# Substitutions in a helical minibinder against ribosomal protein uS11c

The target is small ribosomal subunit protein uS11c from flowering plants (Mesangiospermae): MAKSISKRVLRRTGRIDSRKSARRIPKGVIHVQASFNNTIVTITDVQGRVISWSSAGTCGFRGTRRGTPFAAQTAAGNAIRAVADQGMQRAEVMIKGPGLGRDAALRAIRRSGILLSFVRDVTPMPHNGCRPPKKRRV

The starting design is a three-helix minibinder of 77 residues: DPEIDDLLEALETFAEIFQDGSPADYSIANLRVVIGGLTEFIAETEAVAGRSERARVLLRKQRRLRREFADELARAQ

Computed backbone of the complex, before any changes:
Amino acid sequence: MAKSISKRVLRRTGRIDSRKSARRIPKGVIHVQASFNNTIVTITDVQGRVISWSSAGTCGFRGTRRGTPFAAQTAAGNAIRAVADQGMQRAEVMIKGPGLGRDAALRAIRRSGILLSFVRDVTPMPHNGCRPPKKRRV
Amino acid sequence: DPEIDDLLEALETFAEIFQDGSPADYSIANLRVVIGGLTEFIAETEAVAGRSERARVLLRKQRRLRREFADELARAQ
Repeated sequence: MAKSISKRVLRRTGRIDSRKSARRIPKGVIHVQASFNNTIVTITDVQGRVISWSSAGTCGFRGTRRGTPFAAQTAAGNAIRAVADQGMQRAEVMIKGPGLGRDAALRAIRRSGILLSFVRDVTPMPHNGCRPPKKRRV
Repeated sequence: DPEIDDLLEALETFAEIFQDGSPADYSIANLRVVIGGLTEFIAETEAVAGRSERARVLLRKQRRLRREFADELARAQ
């Protein structure tokens, strides 16, 4: 009688398996932020939880080299490795910013074998980037 | 000022990503991932905080978020 009940209670003394990194995450979102002096790649699941990130700075690039295409490629590769180990197969890509690394990061993501559902450029359009209207166009 | 605005737009976007999830839903490994990212981004925001009130506002949010994730990591360990 008591033996089976106490074993069920003791089963809950350990941590929840969800707190380990062994979960499979088949779909996610890849965020690329390509600023002038850095490229930051962040990978989340579909619920928005961050799984992995990397930046040109954490890959050892310094100064203006952090804004280079090669630094961006390296940052993307490092971030992708963690999610490949978790079985990610599909992703949406959100790219933002004017930096030189945006195309290089995207190429690295495409080479990773993850199927890209779409790539969206979410860079805010500068309001001041519009040309002044011609006089005849009011 | 436009370079500061470009940097801050990127860092604000990442702060929004970090705040969208509950720290309690993260694995221990991913809590460390988030804390590391916030630490790096805080350093970048600190570098321009003297020249931008927008940066100082963001820095307070980033530090609050990092504290929340650090508290959860301590609880989970």

All structures and outcomes here are computed rather than measured, with effects on binding predicted by evaluating modelled interfaces.

The site centres on the target's strands, which expose I40, T42 and W53, with V50 on an adjoining loop and the polar H31, Q33, S35 and K96 alongside. Binder helices 1 and 2 lie across this surface, and the loop between them meets a basic patch of target R19, K20 and R49. Each mutant is compared with the baseline, the best design up to that point.

## The loop and the charged positions

S27Q lengthens a binder loop serine that rests against target K20. The calculation strongly disfavors it, and no reliable bound arrangement emerges. Glutamine may need more room than the loop has here.

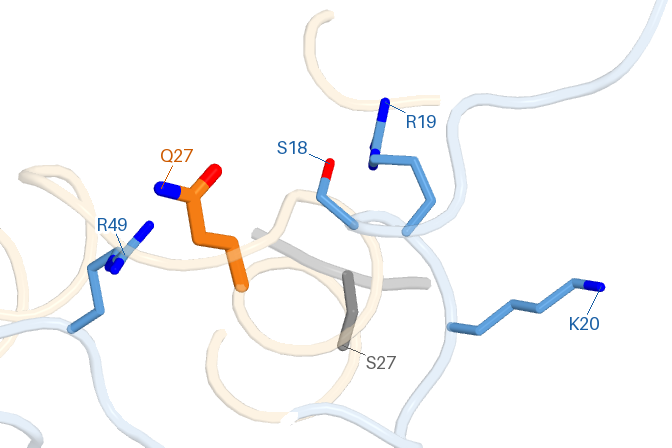
S27Q laid onto the baseline pose, with the old side chain gray, the new one orange, and target S18, R19, K20 and R49 blue. Throughout, dashed lines are the polar contacts of just the one model drawn; the discussion ignores those that don't recur across predictions.

E9R reverses a charge on helix 1, where the glutamate lies against target K96 and P124 and forms a salt bridge with the lysine. This mutant is also heavily disfavored. Its placement is uncertain, but the likely trouble is that an attraction to K96 becomes a repulsion.

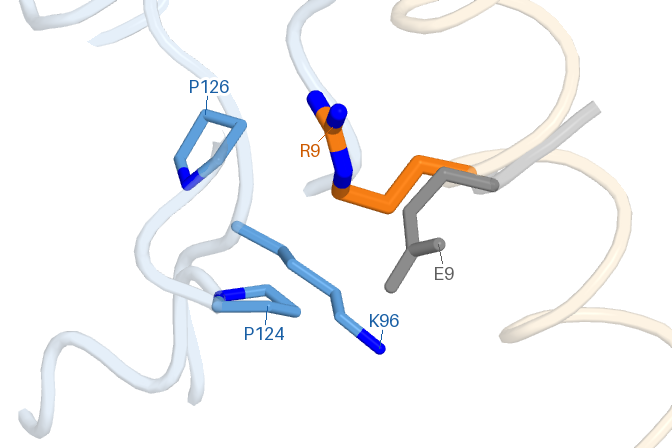
E9R with target K96, P124 and P126.

S27Y puts an aromatic ring in place of the serine beside target K20. It is disfavored by a wide margin and yields no dependable model of the complex. Tyrosine and glutamine are chemically quite different, so their shared bulk is the more plausible problem.

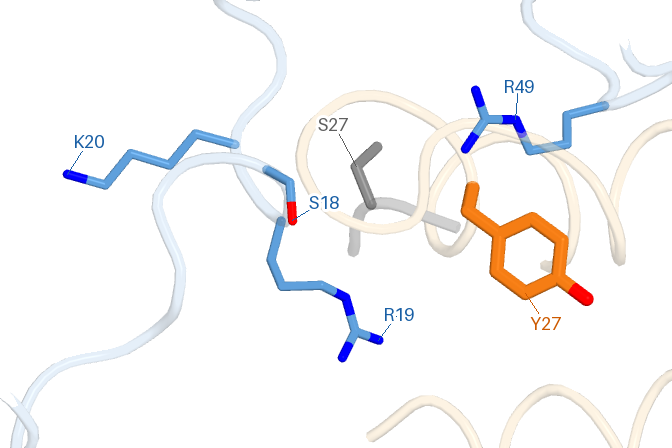
S27Y laid onto the baseline pose, with target S18, R19, K20 and R49.

A74E adds an acid to helix 3, at an alanine with no lasting target contact. The calculation is essentially indifferent. The glutamate finds no partner either, presumably because it is too far from the target, and the starting design remains the baseline.

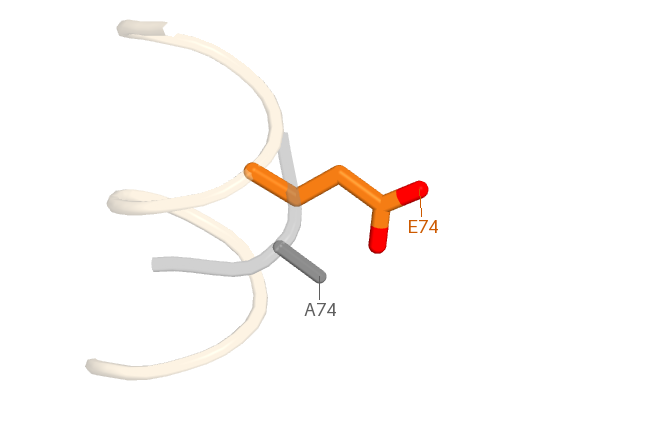
A74E, with no target residue near enough to draw.

## The contact faces of helices 1 and 2

E44G removes a helix 2 side chain that hydrogen-bonds to target N38. The mutant is strongly disfavored and cannot be placed on the target with confidence. Glycine cannot make that side-chain bond and also tends to loosen helices, so either effect could contribute.

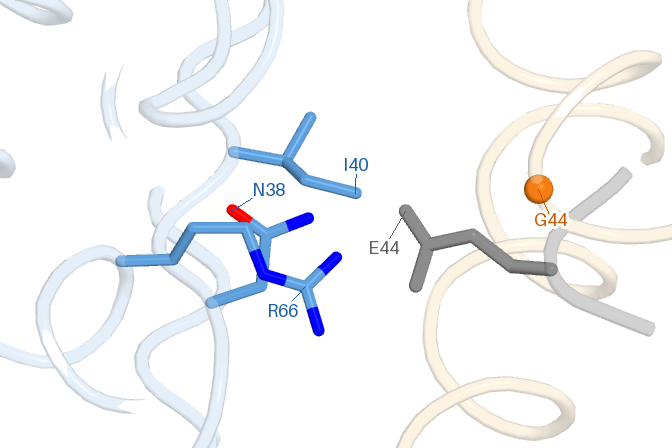
E44G with target N38, I40 and R66.

I28V trims one carbon from an isoleucine that grazes target R19 at the start of helix 2. The calculation disfavors it. There is no trustworthy pose to inspect, and so marginal a contact does not readily explain the loss, though valine's weaker preference for helices might play a part.

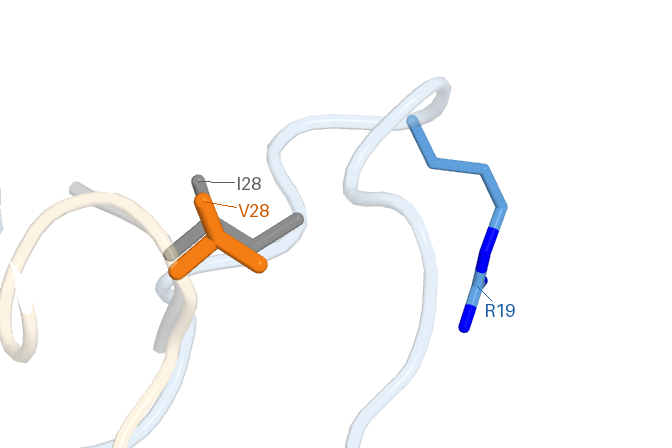
I28V with target R19.

A10T enlarges a helix 1 alanine that sits against target Q33. This too is disfavored, and the binding geometry is left unresolved. Threonine brings a hydroxyl and a branch at the beta carbon, which may fit poorly where the helix approaches the target.

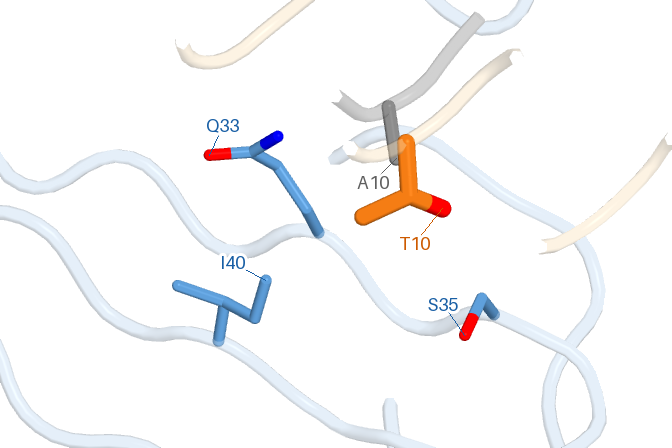
A10T with target Q33, S35 and I40.

G37D introduces a charged side chain where helix 2 just brushes target W53. The result is sharply disfavored, with no well-defined complex. Glycine probably lets the helix pass close to the indole ring, whereas aspartate would crowd it and put a charge against a largely nonpolar surface.

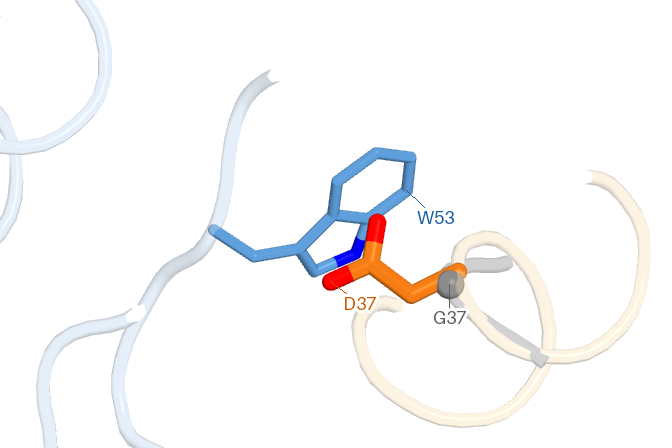
G37D laid onto the baseline pose, with target W53.

F18V shrinks a helix 1 phenylalanine that leans on target V50. The calculation strongly favors it, and it becomes the baseline. The valine only skims V50, and binder F14 loses its contact with target I40, so added contact does not explain the gain. Perhaps the ring was too bulky for the neighbouring parts of the binder to settle comfortably.

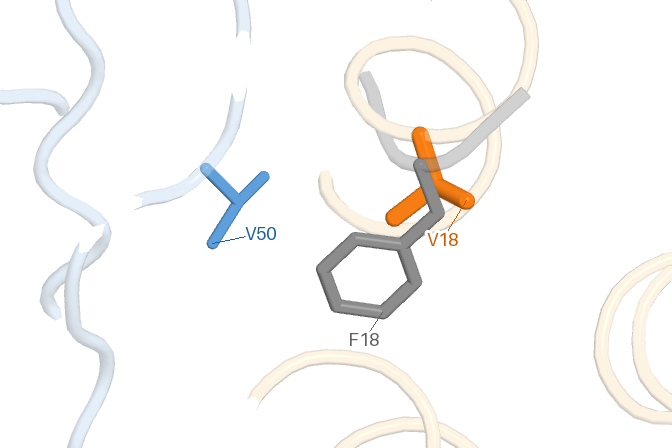
F18V with target V50.

L11W, made with V18 in place, enlarges a helix 1 leucine in glancing contact with target I40. It is strongly disfavored. The tryptophan makes no persistent target contact. Binder T13 gains a hydrogen bond to target Q33 and binder N30 gains packing on target I51, but binder D6 loses both its packing on target F36 and its bond to that backbone, while binder F14 leaves target T42. The large ring seems to shift helix 1, giving up contacts worth more than those gained.

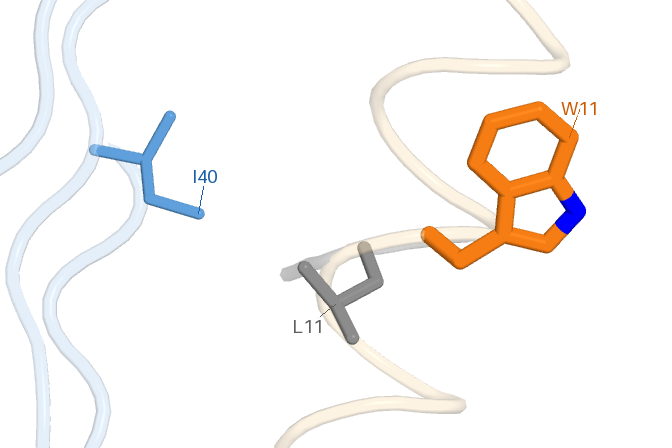
L11W with target I40.

## Around the rim of the site

S27K places a long cationic side chain at the loop serine, which has no stable target contact in this baseline. The calculation heavily disfavors it and gives no credible docking. The nearby basic patch could repel lysine, but all three replacements are larger than serine, so limited room or a disturbed loop shape better fits the whole set.

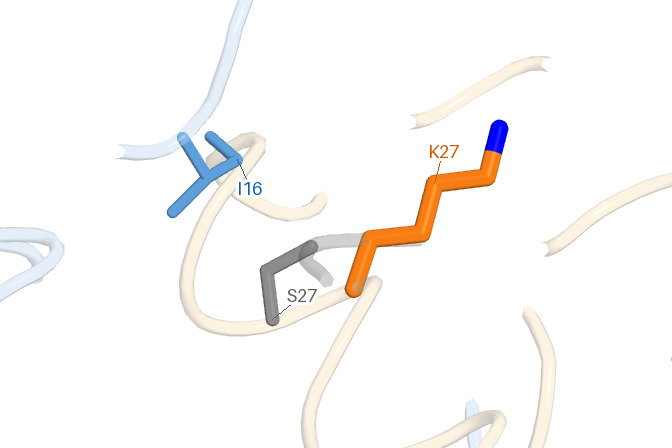
S27K laid onto the baseline pose, with target I16.

E40L makes a helix 2 position hydrophobic where glutamate lies against target W53 and T58. It is neither favored nor disfavored, and is not kept. Leucine retains W53 but loses T58, while binder T13 gains a hydrogen bond to target Q33. The negative charge appears dispensable here.

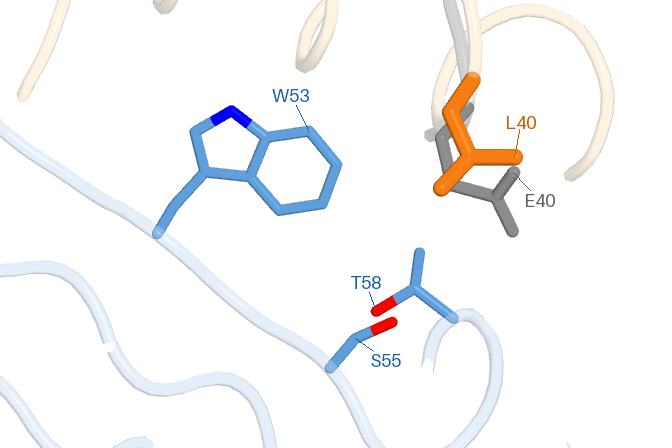
E40L with target W53, S55 and T58.

A10P puts proline into helix 1, at an alanine that now rests on target I40. The calculation favors it, and it joins V18 in the baseline. Proline contacts both target S35 and I40, and binder D6 gains hydrogen bonds to S35 through its backbone and side chain. Proline usually disrupts helices, but here its compact nonpolar ring may fill a small space or bend the helix so that D6 sits better. Threonine, tried before F18V, was disfavored, which suggests that shape matters more than added volume.

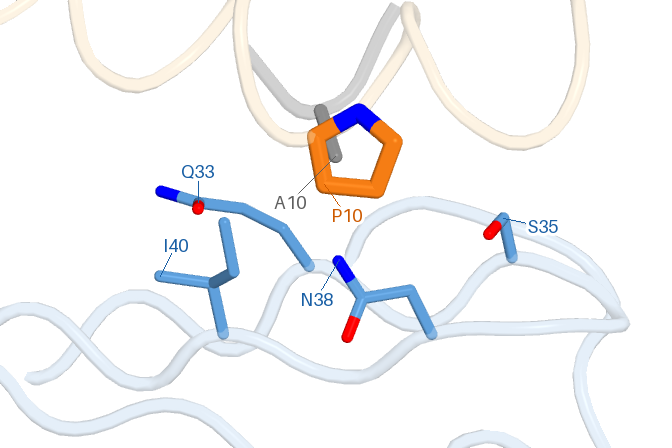
A10P with target Q33, S35, N38 and I40.

Y26W exchanges aromatics in the binder loop, where tyrosine lies against target R49 and V50 and hydrogen-bonds to the V50 backbone. The exchange is disfavored. Tryptophan keeps both packing contacts, and binder P10 picks up target Q33, but the hydrogen bond disappears. Tyrosine probably suits this spot because it supplies a ring and a well-placed polar group together.

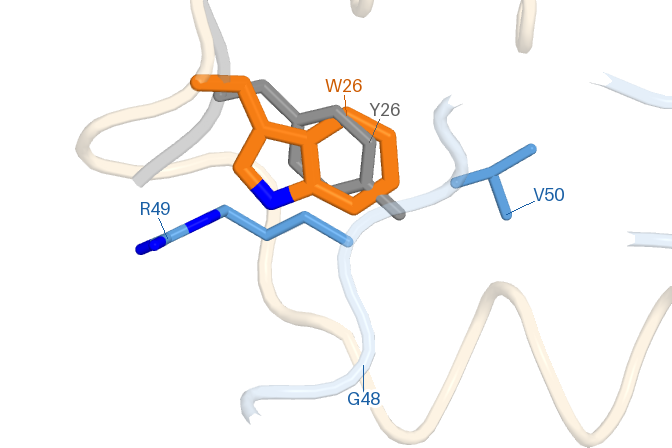
Y26W with target G48, R49 and V50.

E40H sets an imidazole in place of the glutamate touching target W53 and T58. The prediction is about unchanged, so glutamate stays. Histidine holds both contacts, and together with leucine it suggests that several kinds of side chain can cover this part of W53.

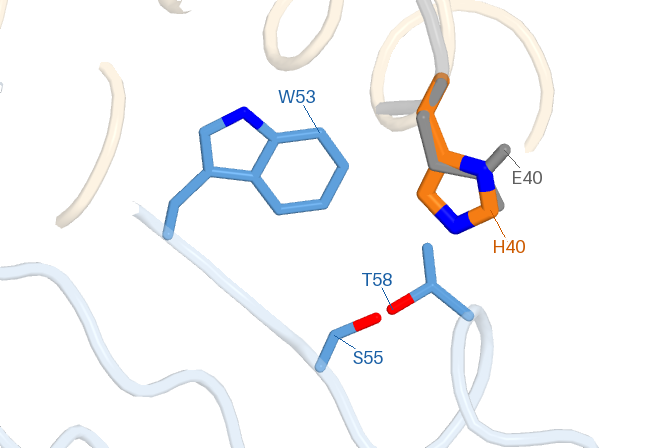
E40H with target W53, S55 and T58.

D20R reverses a charge at the end of helix 1, where the aspartate has no regular partner on the target. The calculation shows no real preference, and the baseline stands. Arginine also stays clear of the target, which probably explains why this reversal is tolerated when E9R is not.

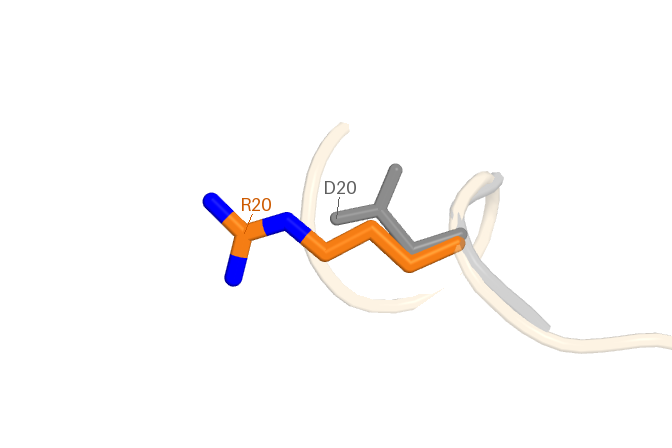
D20R, with no target residue close enough to show.

## The interface as a whole

The best design is F18V + A10P, which the calculation strongly favors over the start: DPEIDDLLEPLETFAEIVQDGSPADYSIANLRVVIGGLTEFIAETEAVAGRSERARVLLRKQRRLRREFADELARAQ

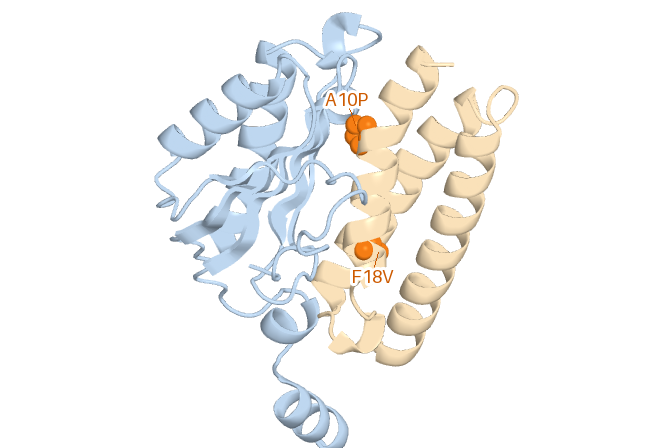
The whole final complex, with the target pale blue, the binder pale orange, and the side chains changed by F18V + A10P as orange spheres.

This complex is modelled with confidence. On helix 1, binder D6 hydrogen-bonds to target S35, F36 and N37, binder T13 bonds to target K96, and binder F14 and I17 together cover target H31, T42 and W53. In the loop, binder D25 and Y26 hold target R49 and V50. On helix 2, binder V33, V34 and F41 spread over target I40, V50, S52, W53 and S55. Of these binder residues only Y26 was varied, so the roles of the others rest on the structure alone.

For this target, the predictions favor compact nonpolar side chains at binder positions 10 and 18, namely proline and valine, and a tyrosine at 26 that both packs and hydrogen-bonds. They favor keeping serine at 27, isoleucine at 28 and glycine at 37. Glutamate is preferred to arginine at 9 and to glycine at 44, although neither glutamate is among the steady contacts of the final model. Position 40 accepts glutamate, leucine or histidine against target W53, and the noncontacting positions 20 and 74 tolerate the charge changes tried.

The predictions argue against bulk at binder positions 11, 18 and 27, threonine at 10, a positive charge facing target K96, an acid at 37 beside target W53, and giving up the hydrogen bond to the backbone of target V50.